Client: What are the two sequences?

Consultant: The target is a K Homology domain-containing protein from Euteleostomi, possibly just one domain of it: MILTLLCFFSFVSAGLDASAQTTSHELTIPNDLIGCIIGRQGAKINEIRQMSGAQIKIANPVEGSTDRQVTITGSAASISLAQYLINVRLSSETGGMGSS

The starting design is a 94-residue minibinder: DNNSDQLIQKLLKEFKLFLKFFIKFFKKEKKKLKKKGGSKKIKKQLKKFAKIVLQEAKRAFRIFEKRFGKNKRARRKLKKIKKLIKKFKKLIKQ

Predicted starting complex, target first:
Amino acid sequence: MILTLLCFFSFVSAGLDASAQTTSHELTIPNDLIGCIIGRQGAKINEIRQMSGAQIKIANPVEGSTDRQVTITGSAASISLAQYLINVRLSSETGGMGSS
Amino acid sequence: DNNSDQLIQKLLKEFKLFLKFFIKFFKKEKKKLKKKGGSKKIKKQLKKFAKIVLQEAKRAFRIFEKRFGKNKRARRKLKKIKKLIKKFKKLIKQ
Repeated sequence: MILTLLCFFSFVSAGLDASAQTTSHELTIPNDLIGCIIGRQGAKINEIRQMSGAQIKIANPVEGSTDRQVTITGSAASISLAQYLINVRLSSETGGMGSS
Repeated sequence: DNNSDQLIQKLLKEFKLFLKFFIKFFKKEKKKLKKKGGSKKIKKQLKKFAKIVLQEAKRAFRIFEKRFGKNKRARRKLKKIKKLIKKFKKLIKQ
């Protein structure tokens, strides 16, 4: 699977160079769309976690805020795949994928 | 030495298979975005992911070449992997 493949490249790099780094990327998602990222009982977010290999934290709702903070932690490849998968789901939820 | 060679060949076989899988994944996602009319942002994010994978594949290739480039069997597999990397690079530019 893609997670196994991304781990393979990290394994090869770590075998020669211990400088492989994880970073964090933060994004905001509207409260009314966060449910499509999480899915029923977290099934969709867990799928994204498993496919990307990224740690994904969704902040608790803040009263008065229209957005939720999402933090994605991992390798550059893991973060990029997680961002892609999240955006694909956001596009599917809006139903109007042709906008912009 | 036989155990080392078997491990080397397994790692290179997995590298080749992983690269073939990424190429298939990239082609499939490009086709989906074309059919659905995916936004510029989503197409750009897919291309960004593919470029990161390409860079990691090139780095892994150099590591294997440096460590195993004197092994005749490994050189043959590395040549096939290099061709796949070139193919992937061309697909990203499309």

Client: Where do they meet?

Consultant: Two binder helices lie against the target's N-terminal stretch, including Leu5, Phe8, Phe9 and Val12, and a later helix bearing Ser80, Leu81, Tyr84 and Asn87. Every structure and binding effect here is a computational prediction rather than a measurement. Each candidate changes the binder and is compared with the baseline, the best design so far.

Client: Do p.Ser39Pro, p.Ile42Ala, p.Ala57Trp and p.Phe64Val make the binder less effective?

Consultant: Yes, far less, by prediction. No reliable complex emerges. In the binder's second helix, Ile42 rests against target Tyr84 and Asn87, and Phe64 against target Phe8 and Val12. Shrinking both plausibly removes hydrophobic support, though the loop proline or bulky tryptophan could also hurt.

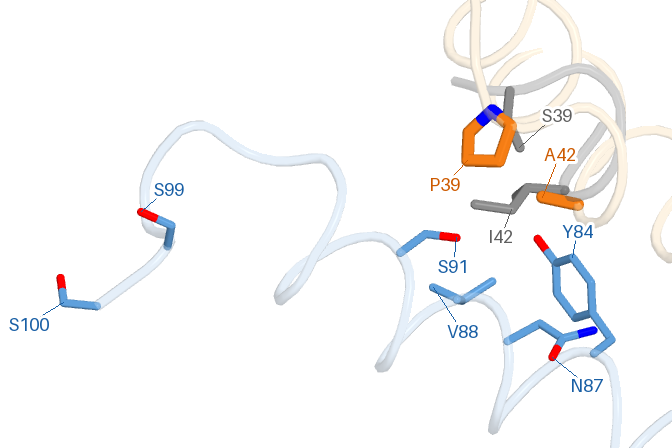
Changes p.Ile42Ala and p.Ser39Pro, old side chains gray and new ones orange, with target residues including Tyr84, Asn87 and Ser100 in blue. Each close-up shows one of several predicted models, with close polar atoms joined by dashes; the text counts only contacts that most of the models share.

Client: Is the effect of p.Gly38Ser, p.Ile42Leu and p.Ala60His on affinity positive, negative or null?

Consultant: Positive, as predicted, so this becomes the baseline. Leu42 meets target Asn87 and Val88. Where Ala60 touched only target Phe9, histidine also reaches Val12 and hydrogen-bonds to Ser13 and the Phe9 backbone. That fuller coverage may outweigh losing binder Arg59's salt bridge to target Asp17. Ser38, in the loop, makes no lasting contact.

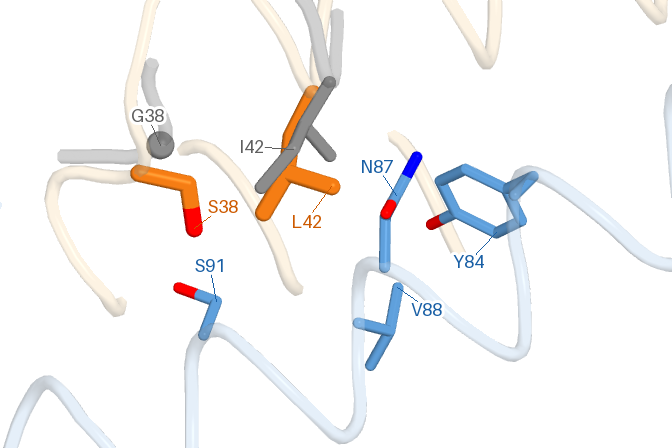
Changes p.Ile42Leu and p.Gly38Ser, with target Tyr84, Asn87 and Val88.

Client: Would you keep or drop the candidate with p.Phe22Tyr, p.Leu42Gln and p.Leu46Phe?

Consultant: Drop it; predicted binding suffers badly, with no dependable placement. Phe22, in the first helix, sits against target Leu5 and Leu6, Leu42 against target Asn87 and Val88, and Leu46 against target Tyr84. Added polarity may be costly at the first two positions, and a ring may crowd the third.

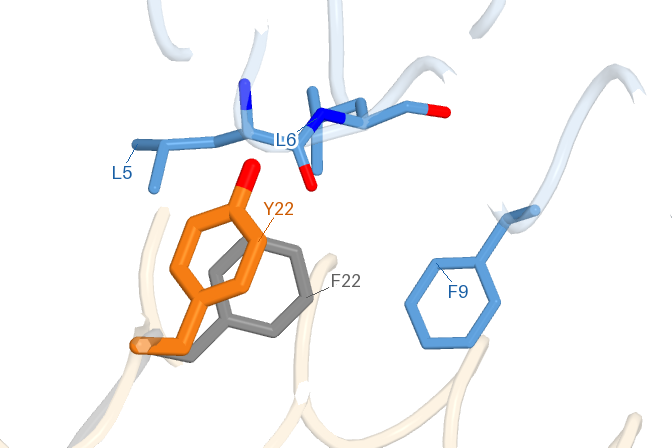
Change p.Phe22Tyr, overlaid on the earlier design's pose, with target Leu5, Leu6 and Phe9.

Client: Do p.Phe21Tyr and p.Ile52Val weaken binding?

Consultant: Yes, the prediction is weaker. Tyr21 still touches target Met1 but trades Ile2 for Leu5. Val52 keeps target Ala76 and Ala77, though being shorter it may cover them less well. The contacts don't single out a cause.

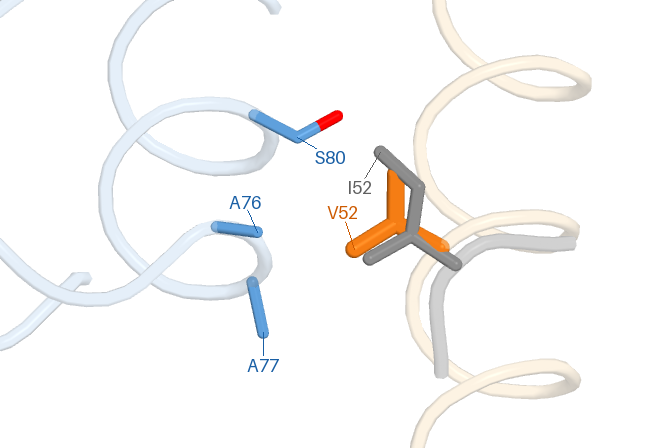
Change p.Ile52Val, with target Ala76, Ala77 and Ser80.

Client: What is the effect of p.Glu14Lys and p.Gln45Leu on affinity?

Consultant: Positive in the model, and both carry forward. Gln45 hydrogen-bonded to target Asn87; leucine instead spreads across Gln83, Tyr84 and Asn87, while binder Lys41 picks up a hydrogen bond to Asn87. Lys14 only grazes target Phe8, which Glu14 lay against. The broader nonpolar contact at 45 seems the likelier benefit.

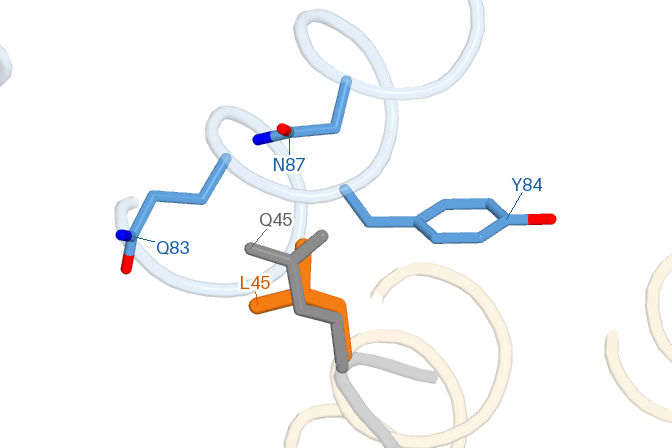
Change p.Gln45Leu, with target Gln83, Tyr84 and Asn87.

Client: Keep or drop p.Glu29Tyr with p.Phe64Val and p.Arg67Tyr?

Consultant: Drop them; computed binding is far worse, and the pose is uncertain. The changes remove Glu29's carboxylate, which hydrogen-bonds to target Tyr84, Phe64's ring beside target Phe8 and Val12, and Arg67's long chain against target Leu16. Any of these could matter.

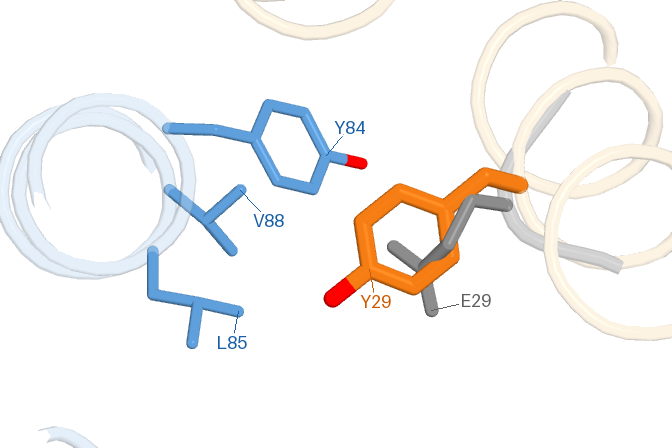
Change p.Glu29Tyr, overlaid on the earlier design's pose, with target Tyr84, Leu85 and Val88.

Client: Do p.Leu45Met and p.Glu56Ala make it less effective?

Consultant: No; it is predicted to be about equally effective, and the baseline stays. Methionine, similarly sized and nonpolar, covers the same target Gln83, Tyr84 and Asn87. Ala56 gives up Glu56's contact with target Phe9, and binder Lys41 and Arg59 lose hydrogen bonds, apparently at little net cost.

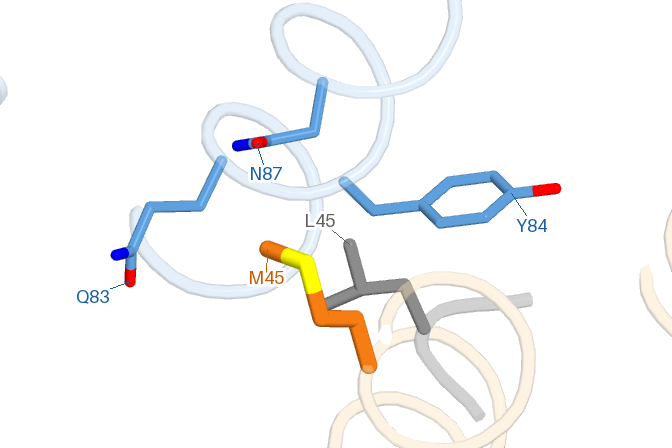
Change p.Leu45Met, with target Gln83, Tyr84 and Asn87.

Client: Are p.Leu33Tyr and p.Arg67Ile positive, negative or null for affinity?

Consultant: Negative, the model says. Leu33 only brushed target Tyr84, whereas tyrosine leans on it and hydrogen-bonds to it. But Ile67 loses arginine's contact with target Leu16, and binder Phe25 leaves target Leu81. Those losses may outweigh the new bond.

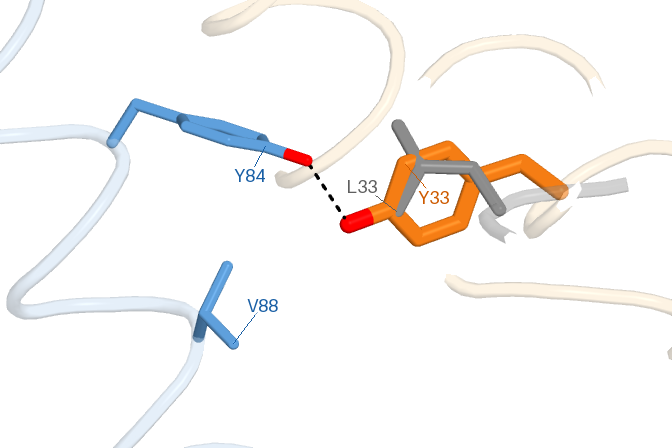
Change p.Leu33Tyr, with target Tyr84 and Val88.

Client: Would you keep p.Leu11Val, p.Leu42Val, p.Leu46Val and p.His60Trp?

Consultant: No; expected binding falls sharply, with no credible complex. Valine shortens the reach of Leu11 toward target Phe8, and of Leu42 and Leu46 toward target Tyr84, and it favors helices less. Tryptophan may also be too large for His60's place beside target Phe9, Val12 and Ser13.

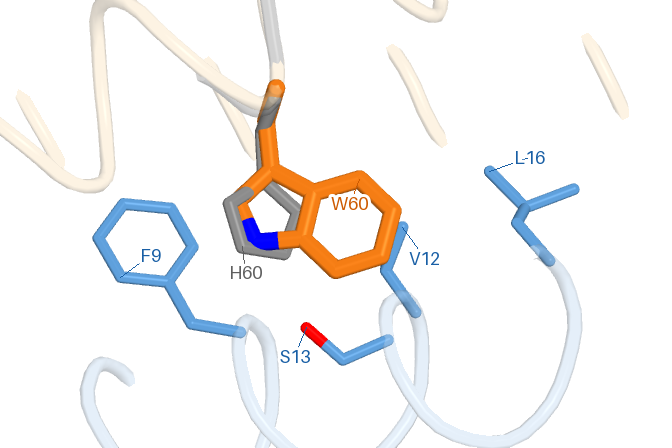
Change p.His60Trp, overlaid on the earlier design's pose, with target Phe9, Val12 and Ser13.

Client: Is the binder less effective with p.Leu11Ile, p.Phe21Tyr and p.Leu45Asn?

Consultant: Yes, much less in the prediction, which finds no trustworthy pose. Short, polar asparagine probably cannot replace Leu45 across target Gln83, Tyr84 and Asn87. The other changes alter side chains touching target Phe8 and Met1, so the cost may be shared.

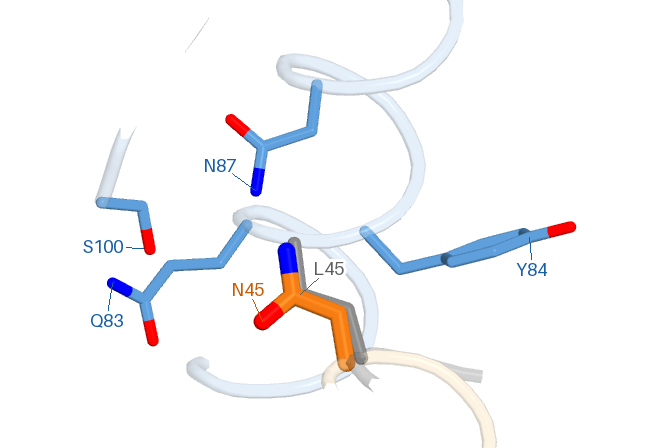
Change p.Leu45Asn, with target Gln83, Tyr84 and Asn87.

Client: Which way do p.Phe15Tyr, p.Lys35Arg, p.Lys48Asn and p.His60Val move affinity?

Consultant: Upward, by prediction, and all four join the baseline. Val60 gives up histidine's hydrogen bonds but stays against target Phe9 and Val12, and binder Ile63 gains contact with Val12. A compact nonpolar group may suit that patch. Tyr15 retains target Phe8 and Phe9, Arg35 stays clear of the target, and Asn48, like the lysine, only skims target Ser80.

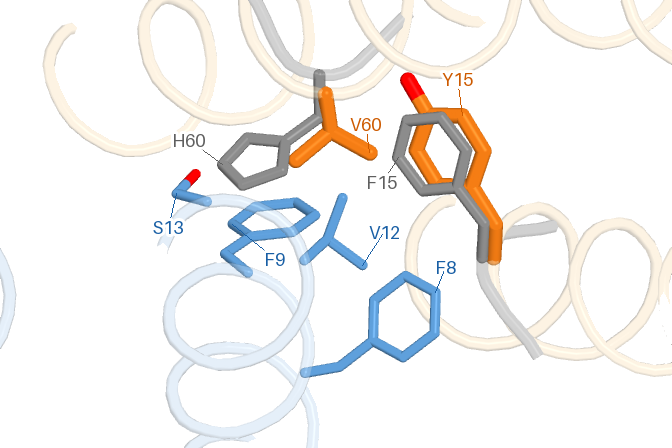
Changes p.His60Val and p.Phe15Tyr, with target Phe8, Phe9, Val12 and Ser13.

Client: Keep or drop p.Leu45Tyr with p.Phe49Leu?

Consultant: Drop them; modelled binding suffers greatly. Tyr45 keeps target Gln83 and Asn87 but loses Tyr84. Leu49 reaches Tyr84 and keeps target Ser80 and Leu81, but loses Ala77 and the backbone hydrogen bond to Ser80. Binder Arg59 regains its salt bridge, yet Leu11 and Val60 leave target Phe8 and Phe9, suggesting a wider shift in fit.

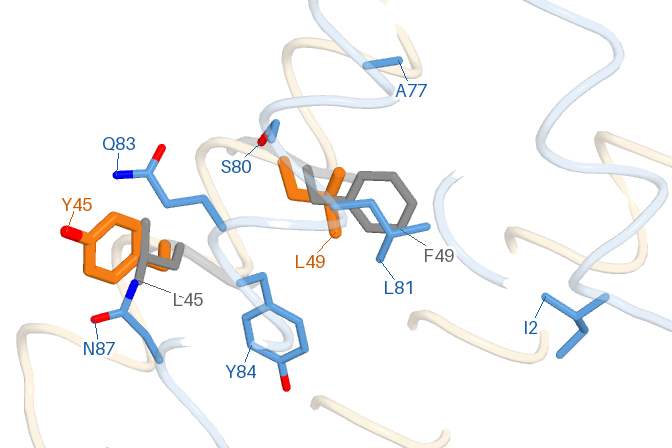
Changes p.Phe49Leu and p.Leu45Tyr, with target Ala77, Ser80, Leu81 and Tyr84.

Client: Do p.Glu29Gln, p.Leu45Arg, p.Leu46Glu and p.Ile63Val weaken it?

Consultant: Yes, severely, and the predicted placement is unreliable. Charges replace two leucines lying against target Tyr84, and burying charge is usually expensive. Gln29 also alters that tyrosine's hydrogen-bond partner, while Val63 trims the side chain covering target Val12 and Leu16.

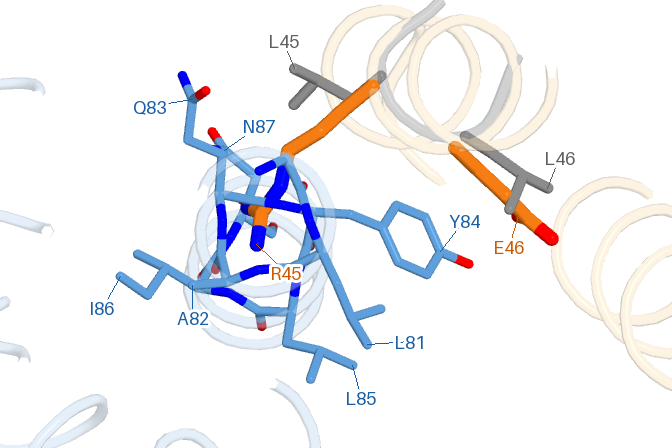
Changes p.Leu45Arg and p.Leu46Glu, overlaid on the earlier design's pose, with target Gln83, Tyr84 and Asn87.

Client: What sign is the effect of p.Leu11Ile, p.Ile52Val and p.Val60His on affinity?

Consultant: Negative, as computed. Ile11 loses target Phe8, while Val52 keeps target Ala76 and Ala77. His60 bonds to target Ser13 again, but both it and binder Ile63 lack contact with Val12. Nonpolar coverage may be worth more here than that hydrogen bond.

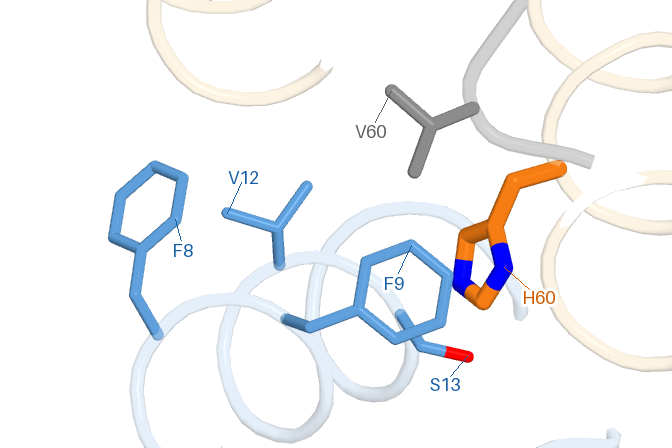
Change p.Val60His, with target Phe9, Val12 and Ser13.

Client: Would you keep or drop p.Phe18His, p.Leu46His and p.Phe49His?

Consultant: Drop them; predicted binding is far poorer, with no convincing complex. Phe18 spans target Met1, Thr4, Leu5 and Phe8, Leu46 meets target Tyr84, and Phe49 covers target Ala77, Ser80 and Leu81. Histidine offers a ring, but probably too polar a one for these surfaces.

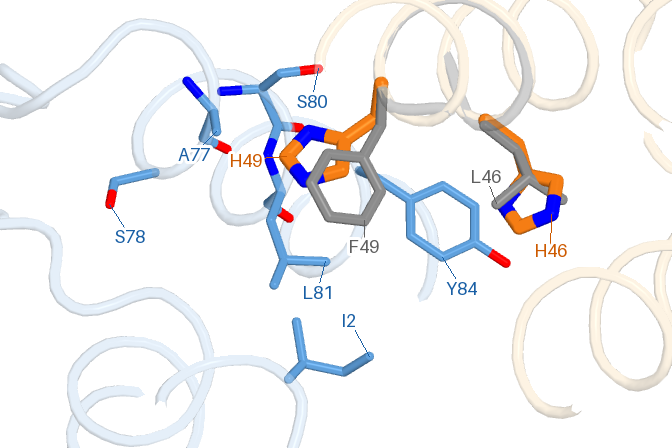
Changes p.Phe49His and p.Leu46His, overlaid on the earlier design's pose, with target Ala77, Ser80, Leu81 and Tyr84.

Client: Do p.Leu11Val and p.Phe49Tyr make the binder less effective?

Consultant: Yes, far less in the model. Tyr49 preserves phenylalanine's contacts, but Val11 scarcely reaches target Phe8. Binder Phe21 and Phe22 also leave target Ile2, and Ile63 leaves target Val12. Loosening along the target's N-terminal stretch may explain it, though the added hydroxyl could contribute.

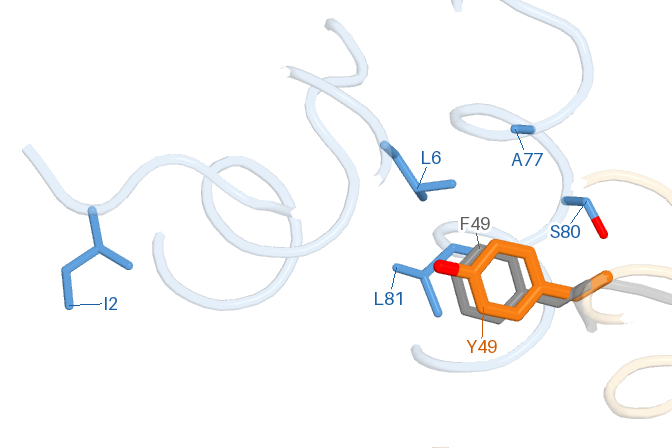
Change p.Phe49Tyr, with target Ala77, Ser80 and Leu81.

Client: Is the effect of p.Leu33Ile, p.Leu45Ala and p.Phe64Ser positive, negative or null?

Consultant: Strongly negative for predicted affinity. Ile33 makes firmer contact with target Tyr84, but Ala45 keeps only that tyrosine, losing Gln83 and Asn87. Ser64 abandons target Phe8 and Val12 and merely brushes Leu16. The small side chains probably leave too much surface uncovered.

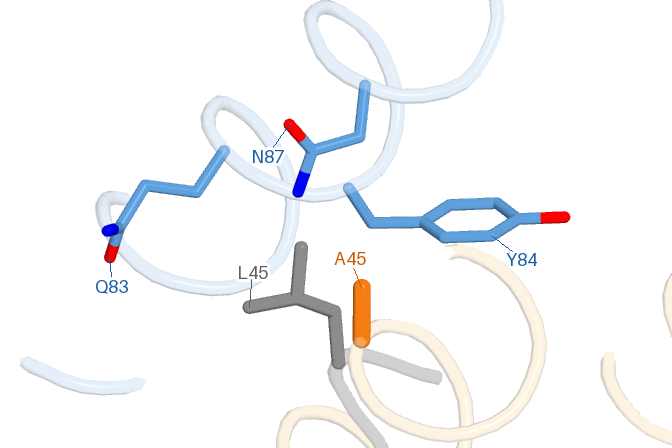
Change p.Leu45Ala, with target Gln83, Tyr84 and Asn87.

Client: Keep or drop p.Phe21Met, p.Leu33Met, p.Leu46Glu and p.Ile63Lys?

Consultant: Drop them; computed binding suffers heavily, and no pose is dependable. Glu46 puts charge where leucine met target Tyr84, and Lys63 where isoleucine met target Val12 and Leu16. These look more disruptive than the methionines, which keep the positions near target Ile2 and Tyr84 nonpolar.

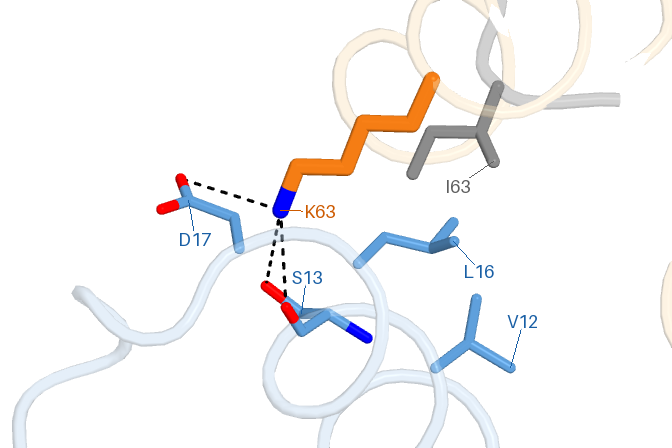
Change p.Ile63Lys, with target Val12, Leu16 and Asp17.

Client: Is it less effective with p.Leu19Met, p.Phe25His and p.Lys41Asp?

Consultant: Yes, markedly so, by prediction. Met19 gains target Phe9, but His25 only grazes target Ile2, which Phe25 lay against, and Asp41 loses lysine's faint contact with target Asn87. Binder Phe22 also leaves Ile2, while Glu56 and Val60 leave Phe9. Arg59's restored salt bridge to target Asp17 apparently cannot make up for the thinner packing.

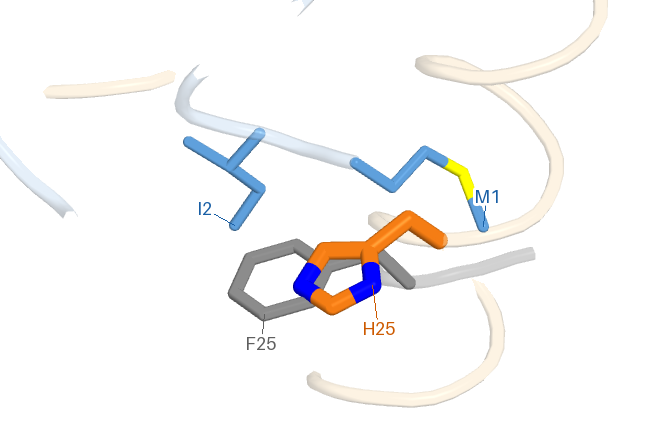
Change p.Phe25His, with target Met1 and Ile2.

Client: Which design is best overall?

Consultant: The baseline carrying p.Glu14Lys, p.Phe15Tyr, p.Lys35Arg, p.Gly38Ser, p.Ile42Leu, p.Gln45Leu, p.Lys48Asn and p.Ala60Val. It is predicted to bind far better than the start, with a confidently modelled interface: DNNSDQLIQKLLKKYKLFLKFFIKFFKKEKKKLKRKGSSKKLKKLLKNFAKIVLQEAKRVFRIFEKRFGKNKRARRKLKKIKKLIKKFKKLIKQ

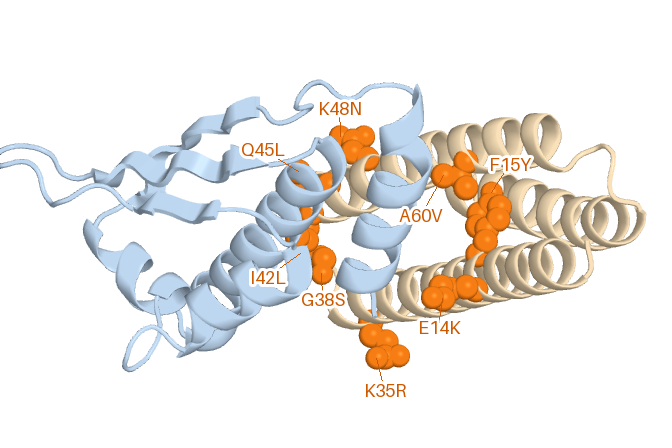
The whole final complex, target pale blue and binder pale orange, with side chains that differ from the start as orange spheres.

Client: So what does this target want from a binder?

Consultant: The predictions favor broad, closely fitted hydrophobic contact, although changes always came in groups, so each position's preference is an inference.

Along the target's N-terminal stretch, they favor binder phenylalanines at 18, 21, 22 and 25 around target Met1, Ile2 and Leu5. Target Phe8, Phe9 and Val12 are best served by binder Leu11, an aromatic ring at 15, compact Val60, Ile63 and Phe64.

On the target's later helix, they favor binder leucines at 42, 45 and 46 around Tyr84, with methionine apparently tolerated at 45 and Glu29 supplying a hydrogen bond. Binder Phe49 suits target Ala77, Ser80 and Leu81, and Ile52 suits target Ala76 and Ala77.

They disfavor charged or polar replacements at these hydrophobic positions, beta-branched residues at 11, shortening 52 or 64, and swapping in rings at 45 or 46. Nor do they favor an extra hydrogen bond or salt bridge that comes at the expense of nonpolar packing.